# Redesigning a minibinder against RNA polymerase subunit sigma-24

The target is RNA polymerase subunit sigma-24 from Verrucomicrobiota.

Target sequence: MGHSVSLPPCNDDRTVASDPHSDPWQLWITERGQSFLLYARQQTRCEEDACDVVQEALTESWNRCGGSIPDPALGFATIRRRAIDQGRATDSRIRRDAGHVARTDSWFQPDFSAADTHLVVSEALRKLPDPLRETVTLRLWGDLSFPEISSITGVPVATATSRYRLAIERLRETLGPCFS

Starting binder sequence: MTKEEVRKELLRLLRRARRKIMRYASNGGSSKEIEKILYIAQVLQIFLVVLDDFDDKQLEKIVKIIEKLEEVIDE

Predicted structure:
């Protein structure tokens, strides 16, 4: 009498075969994959690099799942670590070229011009120093607590909190006049 | 619209943007379409954090921008 019917969730692998709407892993991938990509685009040089580090973060989270949903902070830490490695690998070309082309702020430029708002918001984010931009994007796009951001970035919680507050202040200063 | 009503609209549209990104990603949609919607999601999240300091006049402008962003998402 065979009774090992593959019921929906056994471990991570079989959960994918069940109802996607009730599958916690599928919901986690849907929500966090988007957040990972948003963060990765702010941390990497090009779209291919952003996609690569996101795939690595999802794969690493999957391999560590062990039957429970992983902490999203693990995924963001993986993306941060890999983006730093990628920056180091291309630093010499960036340093030399950046001295010539001052507009390299971000490789990512949306192709929709119907709402110039994306340019305003992108510019406000670019004006933030790297630590502030990292902190605000981890908080907003990663939905991470300040202790989690502290763990990922290696700074005290109080520093992460003050970076977030300062980042928001600067965003308000930059964006407020644009909507007056 | 009140500030709370604007916040609800921002959250609703952000949720729609996230679903569209995942639909394109799952169906092999173009990275250009994903890029466009992804950037809109970033804008909506920034509006959510700066919203509390805006006055009624600024809120009216944000509502009009939300409507334009929604049109782009629906394209």
């Amino acid at each position: 009498m065979g009774h090992s019917v593959s019921l929906p969730p056994c471990n991570d692998d079989r959960t994918v075969a069940s109802d996607p709407h009730s599958d916690p892993w599928q919901l986690w991938i849907t929500e966090r994959g988007q957040s990972f990509l948003l963060y990765a685009r702010q941390q990497t040089r090009c779209e291919e690099d952003a996609c690569d580090v996101v795939q690595e973060a999802l794969t690493e989270s999957w391999n560590r799942c062990g039957g429970s949903i992983p902490d999203p902070a693990l995924g963001f830490a993986t993306i941060r670590r890999r983006a730093i490695d990628q920056g180091r690998a291309t630093d010499s070309r960036i340093r030399r070229d950046a001295g010539h082309v001052a507009r390299t702020d971000s490789w990512f430029q949306p192709d929709f011009s119907a709402a110039d708002t994306h340019l305003v918001v992108s510019e406000a984010l670019r004006k933030l120093p790297d630590p502030l931009r990292e902190t605000v994007t981890l908080r907003l796009w990663g939905d991470l607590s300040f202790p989690e951001i502290s763990s990922i970035t290696g700074v005290p919680v109080a520093t992460a909190t003050s970076r977030y507050r300062l980042a928001i202040e600067r965003l308000r200063e930059t964006l407020g006049p644009c909507f007056s | 619209m009140t500030k709370e009503e604007v916040r609800k609209e921002l959250l609703r549209l952000l949720r729609r943007a996230r679903r569209k990104i995942m639909r394109y990603a799952s169906n092999g949609g173009s990275s250009k379409e994903i890029e466009k919607i992804l950037y809109i999601a970033q804008v909506l999240q920034i509006f959510l954090v700066v919203l509390d300091d805006f006055d009624d006049k600024q809120l009216e402008k944000i509502v009009k921008i939300i409507e334009k962003l929604e049109e782009v998402i629906d394209e």

Every structure and binding effect described here is computed, not measured.

## S26F

S26, in the binder's first helix, has no lasting contact with the target. Would the S26F variant hurt the binder's grip?

Yes, it is predicted to weaken binding. F26 finds no steady partner either, so its contacts do not explain the loss. The starting binder remains the working design.

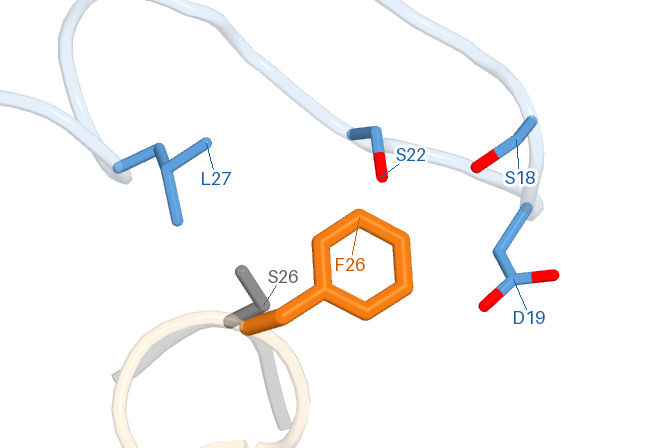
S26F near target S18, D19, S22 and L27, with the old binder overlaid on the new pose, the old side chain gray, the new one orange and target residues blue. Here and below, any dashes link polar atoms that lie close in one sampled model; the description keeps to bonds found in a majority of the models.

## R18Y and V43L

The binder's R18, in helix 1, forms a salt bridge with target E31, while its V43, in helix 2, rests against target H118 and V121. Do R18Y and V43L together help or harm binding?

They harm predicted binding severely, leaving no reliable bound pose. Losing the salt bridge or crowding position 43 could be responsible. Both changes are dropped.

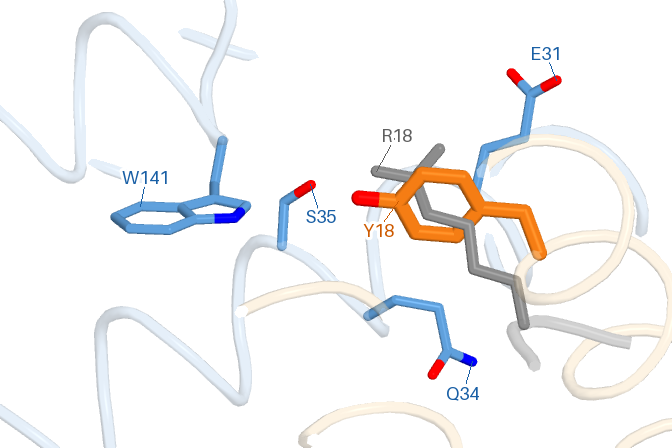
R18Y near target E31, Q34, S35 and W141.

## R18K and Q42D

Binder R18 pairs with target E31, and binder Q42, in helix 2, lies against target L38 and W141. What is the binding outcome of R18K with Q42D?

No meaningful shift is predicted. K18 touches target Q34, while D42 forms a salt bridge with target R41 and hydrogen bonds with target Q42 and W141. The binder moves and its E35 loses a salt bridge to that same arginine, so gains may simply offset losses. Neither change is kept.

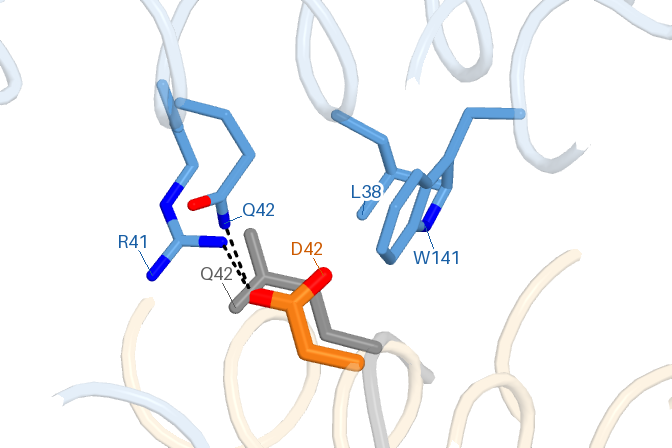
Q42D among target L38, R41, Q42 and W141.

## Q45R

Binder Q45, in helix 2, hydrogen-bonds to the backbone of target L140. Would Q45R loosen the binder's hold?

Yes, weaker binding is expected. R45 keeps the bond and reaches target W141, but binder Y39 loses contact with target F112. A charge may sit poorly beside the hydrophobic L140 and W141. The binder keeps Q45.

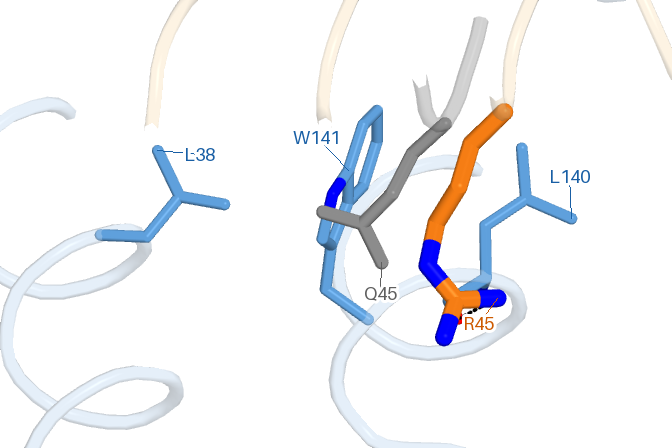
Q45R beside target L38, L140 and W141.

## K61F

In helix 3, binder K61 lies against target F179 and S180 and hydrogen-bonds to the latter's backbone. Does K61F help or harm?

It harms modelled binding. The pose shifts, and F61 touches only target F179. The ring cannot replace lysine's hydrogen bond, which may account for the loss. K61 stays.

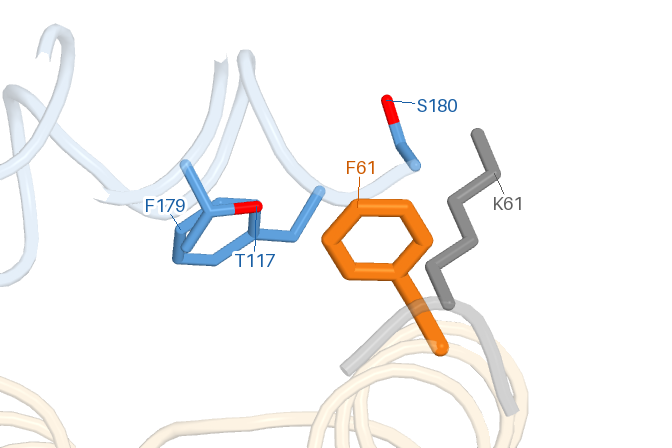
K61F near target T117, F179 and S180.

## M22D and K36R

Binder M22, in helix 1, has no steady partner, while binder K36, in helix 2, leans on target F112. What do M22D and K36R do to binding?

Predicted binding hardly changes. In a shifted pose, D22 grazes target Q34 and R36 makes no lasting contact, suggesting that the lysine's contact is dispensable. The working design stays as it is.

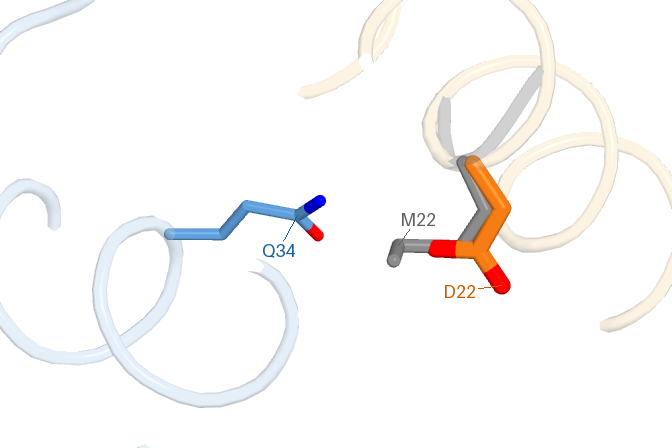
M22D near target Q34, with the old binder overlaid on the new pose.

## Q58M and L69A

In helix 3, binder Q58 touches target F179 and hydrogen-bonds to target S180 and the G176 backbone. Binder L69, further along, brushes target F112. Would Q58M with L69A hurt the grip?

Yes, computed binding weakens. M58 lies against target G176 and F179 without either hydrogen bond, and A69 has no steady contact. The lost bonds are a plausible cause, though the smaller alanine may contribute. Both changes are discarded.

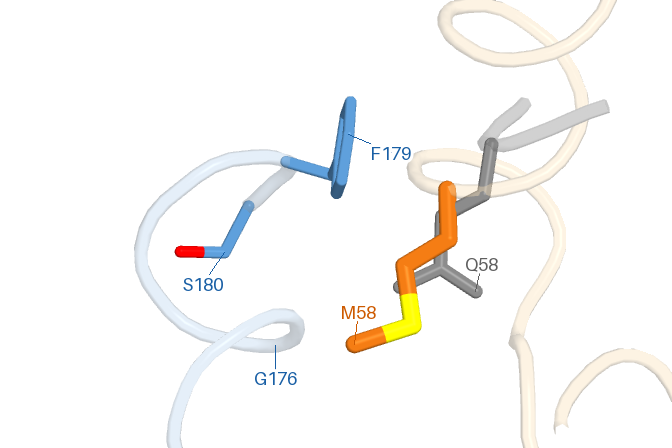
Q58M beside target G176, F179 and S180.

## Y39N

Binder Y39, in helix 2, nestles among target F108, P110, F112 and H118 and hydrogen-bonds to target S122. Does Y39N help or harm binding?

It is predicted to help. N39 hydrogen-bonds to target R41 and H118, and the binder resettles: its I46 reaches target L125, its I65 meets target F112, and its K68 bonds to the backbone of target D111. The small amide probably suits its polar partners and allows a better fit than the bulky ring. Y39N enters the working design.

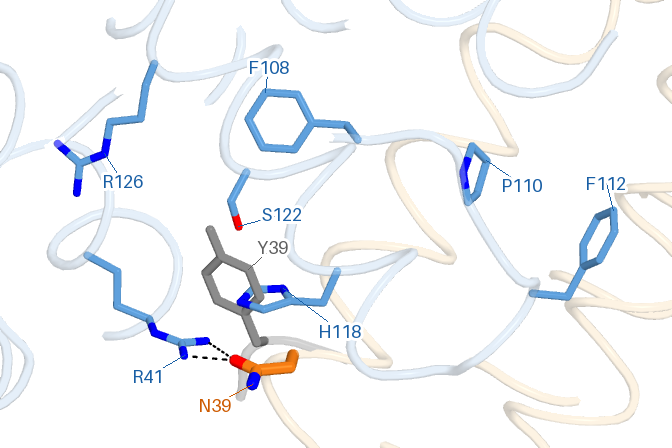
Y39N with target R41, F108, P110, F112, H118 and S122.

## F54Y

Binder F54, in the loop between helices 2 and 3, touches target F179. What is the binding outcome of F54Y?

A reduction is predicted. Y54 still touches F179, but the pose shifts, breaking binder E35's salt bridge to target R41 and binder Q45's bond to target L140. Accommodating the hydroxyl may disturb the wider interface. F54 is retained.

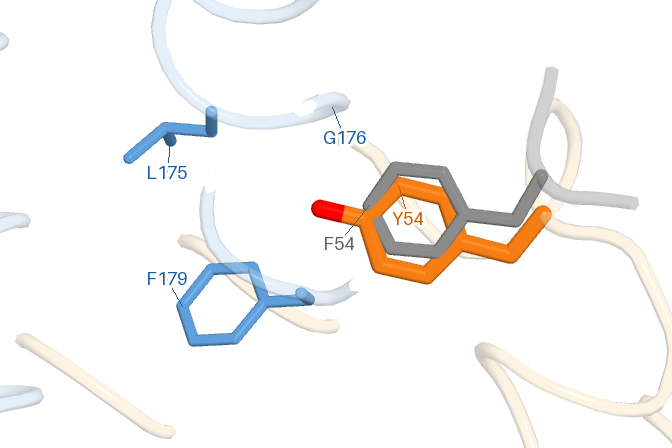
F54Y near target L175, G176 and F179.

## L69F

In the working design, binder L69 now rests on target A114. Would L69F weaken the binder's hold?

No, binding is expected to hold steady. F69 reaches target T117 as well as A114, while binder I46 loses target L125, possibly an even trade. The change is not adopted.

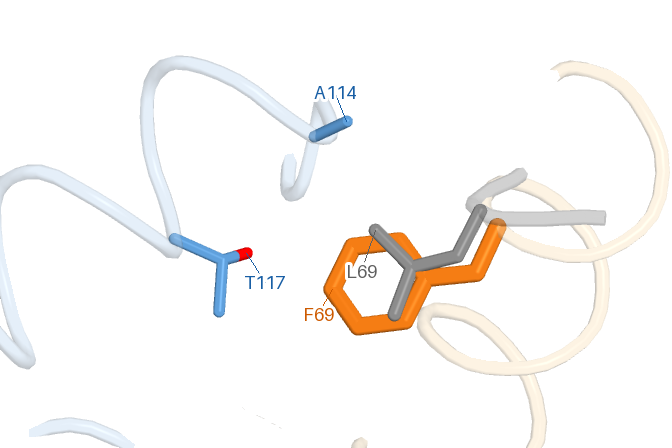
L69F beside target A114 and T117.

## V50I

Late in helix 2, binder V50 sits against target L171 and R172. Does V50I help or harm?

Neither, according to the prediction. I50 keeps both contacts and adds target L175, while binder K68 loses its bond to target D111. The extra carbon seems tolerated without net benefit, and the variant is set aside.

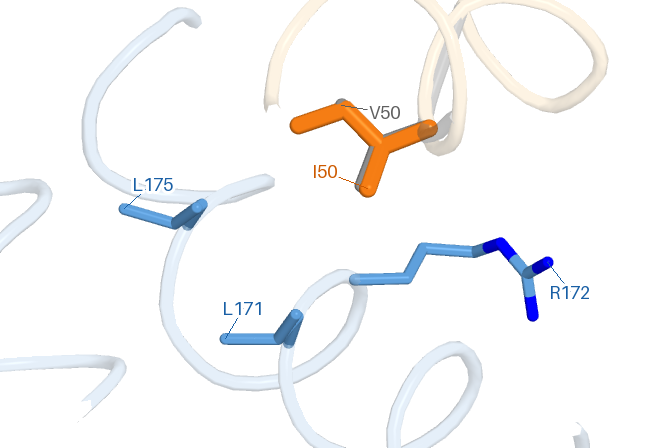
V50I beside target L171, R172 and L175.

## I34M and V50L

Binder I34, early in helix 2, has no steady partner, and binder V50 touches target L171 and R172. What is the binding outcome of I34M with V50L?

An improvement is predicted. M34 grazes target L37, and L50 lies against target R172 and L175. Binder R18 and M22 now meet target Q34, and binder A41 meets target L38, although binder E35 loses its salt bridge and binder Q45 its hydrogen bonds.

Isoleucine also reaches L175, so that contact alone is unlikely to explain the gain. Leucine's shape, the flexible methionine or both may seat the helix better. Both changes join the working design.

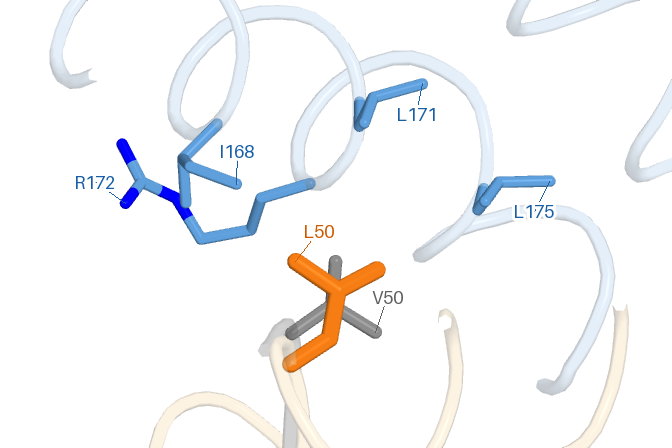
V50L among target I168, L171, R172 and L175.

## L38E

Binder L38, in helix 2, presses against the target's own L38 and R41. Would L38E hurt the grip?

Yes, modelled binding weakens. E38 gains a salt bridge with target R41 but loses target L38, and the shifted binder's R18 and M22 leave target Q34. The charge pair apparently cannot replace the hydrophobic packing, so leucine stays.

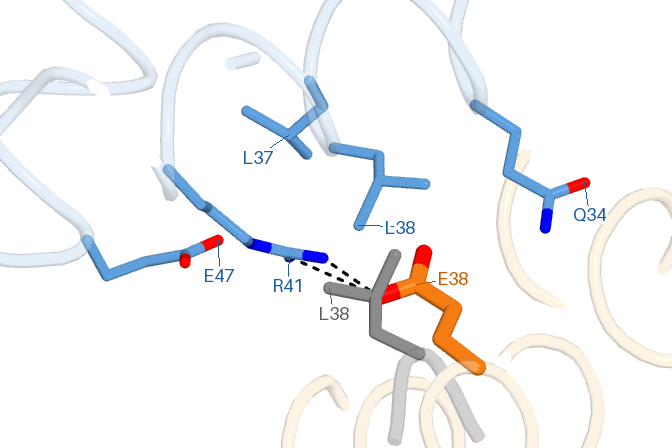
L38E near target Q34, L37, L38, R41 and E47.

## Q45M and I62S

Binder Q45 now rests on target W141, and binder I62, in helix 3, on target F179. Do Q45M and I62S help or harm?

They harm predicted binding greatly. M45 touches target L38 and W141, while S62 has no lasting contact. Serine may strip hydrophobic support from target F179 or loosen the binder's helical bundle, but an effect of M45 cannot be excluded. Neither change is kept.

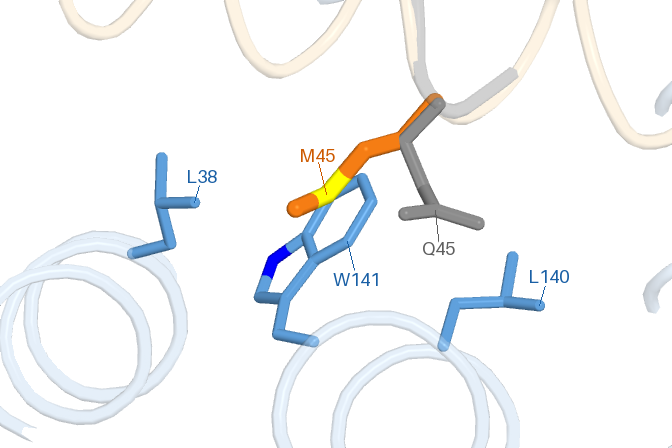
Q45M beside target L38, L140 and W141.

## M34Y

Binder M34 makes only glancing contact with target L37. What does M34Y do to binding?

It reduces computed binding. Y34 settles against L37, but binder M22 loses target Q34 and binder A41 loses target L38. The rigid ring may improve its own contact at the expense of others, and M34 stays.

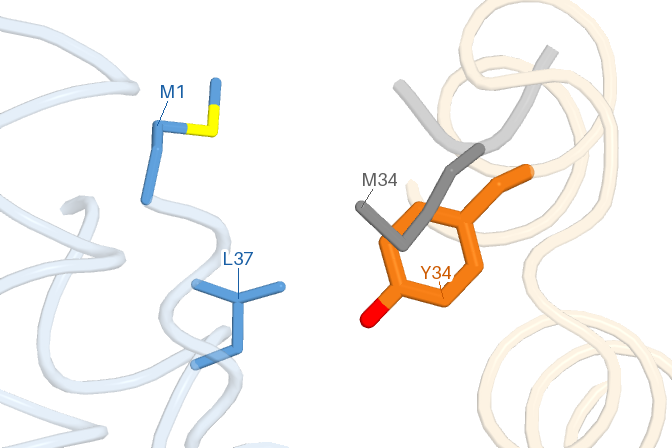
M34Y near target M1 and L37.

## The final design

The best design carries I34M, Y39N and V50L. It is predicted to bind far better than the starting binder, with a confidently modelled interface.

Final binder sequence: MTKEEVRKELLRLLRRARRKIMRYASNGGSSKEMEKILNIAQVLQIFLVLLDDFDDKQLEKIVKIIEKLEEVIDE

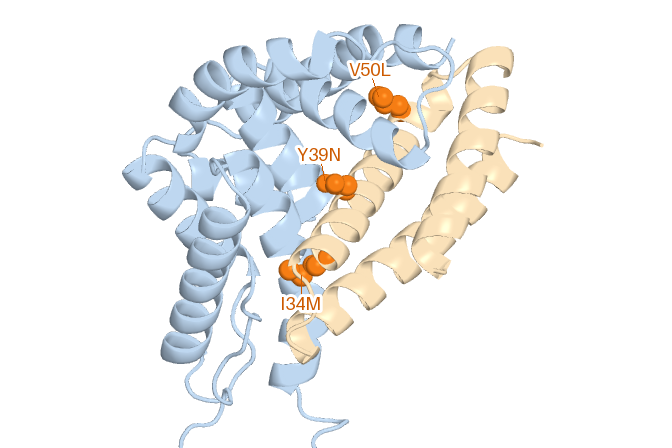
The final complex, with the target pale blue, the binder pale orange and the side chains of I34M, Y39N and V50L as orange spheres.

## What this target wants from a binder

The predictions favor a largely hydrophobic face on binder helix 2. Its L38 and A41 cover target L38, its V43 and I46 meet target V121, its V49 meets target L140 and I168, and its L50 meets target R172 and L175. Leucine at 50 is favored together with methionine at 34. Binder F47, I62 and I65 extend the hydrophobic surface around target F179.

Polar side chains are favored where they have partners. The clearest case is a small amide at binder position 39, bonding to target R41 and H118. Binder Q42 also bonds to target R41 and Q42, binder D53 pairs with target R172, and binder Q58 bonds to the backbone of target G176.

In the binder, the predictions argue against phenylalanine at 26 or 61, tyrosine at 34 or 54, glutamate at 38 and arginine at 45. They also disfavor Q58M with L69A and, most strongly, R18Y with V43L and Q45M with I62S. A larger side chain or a new salt bridge is no guarantee of better predicted binding, because it can cost contacts elsewhere.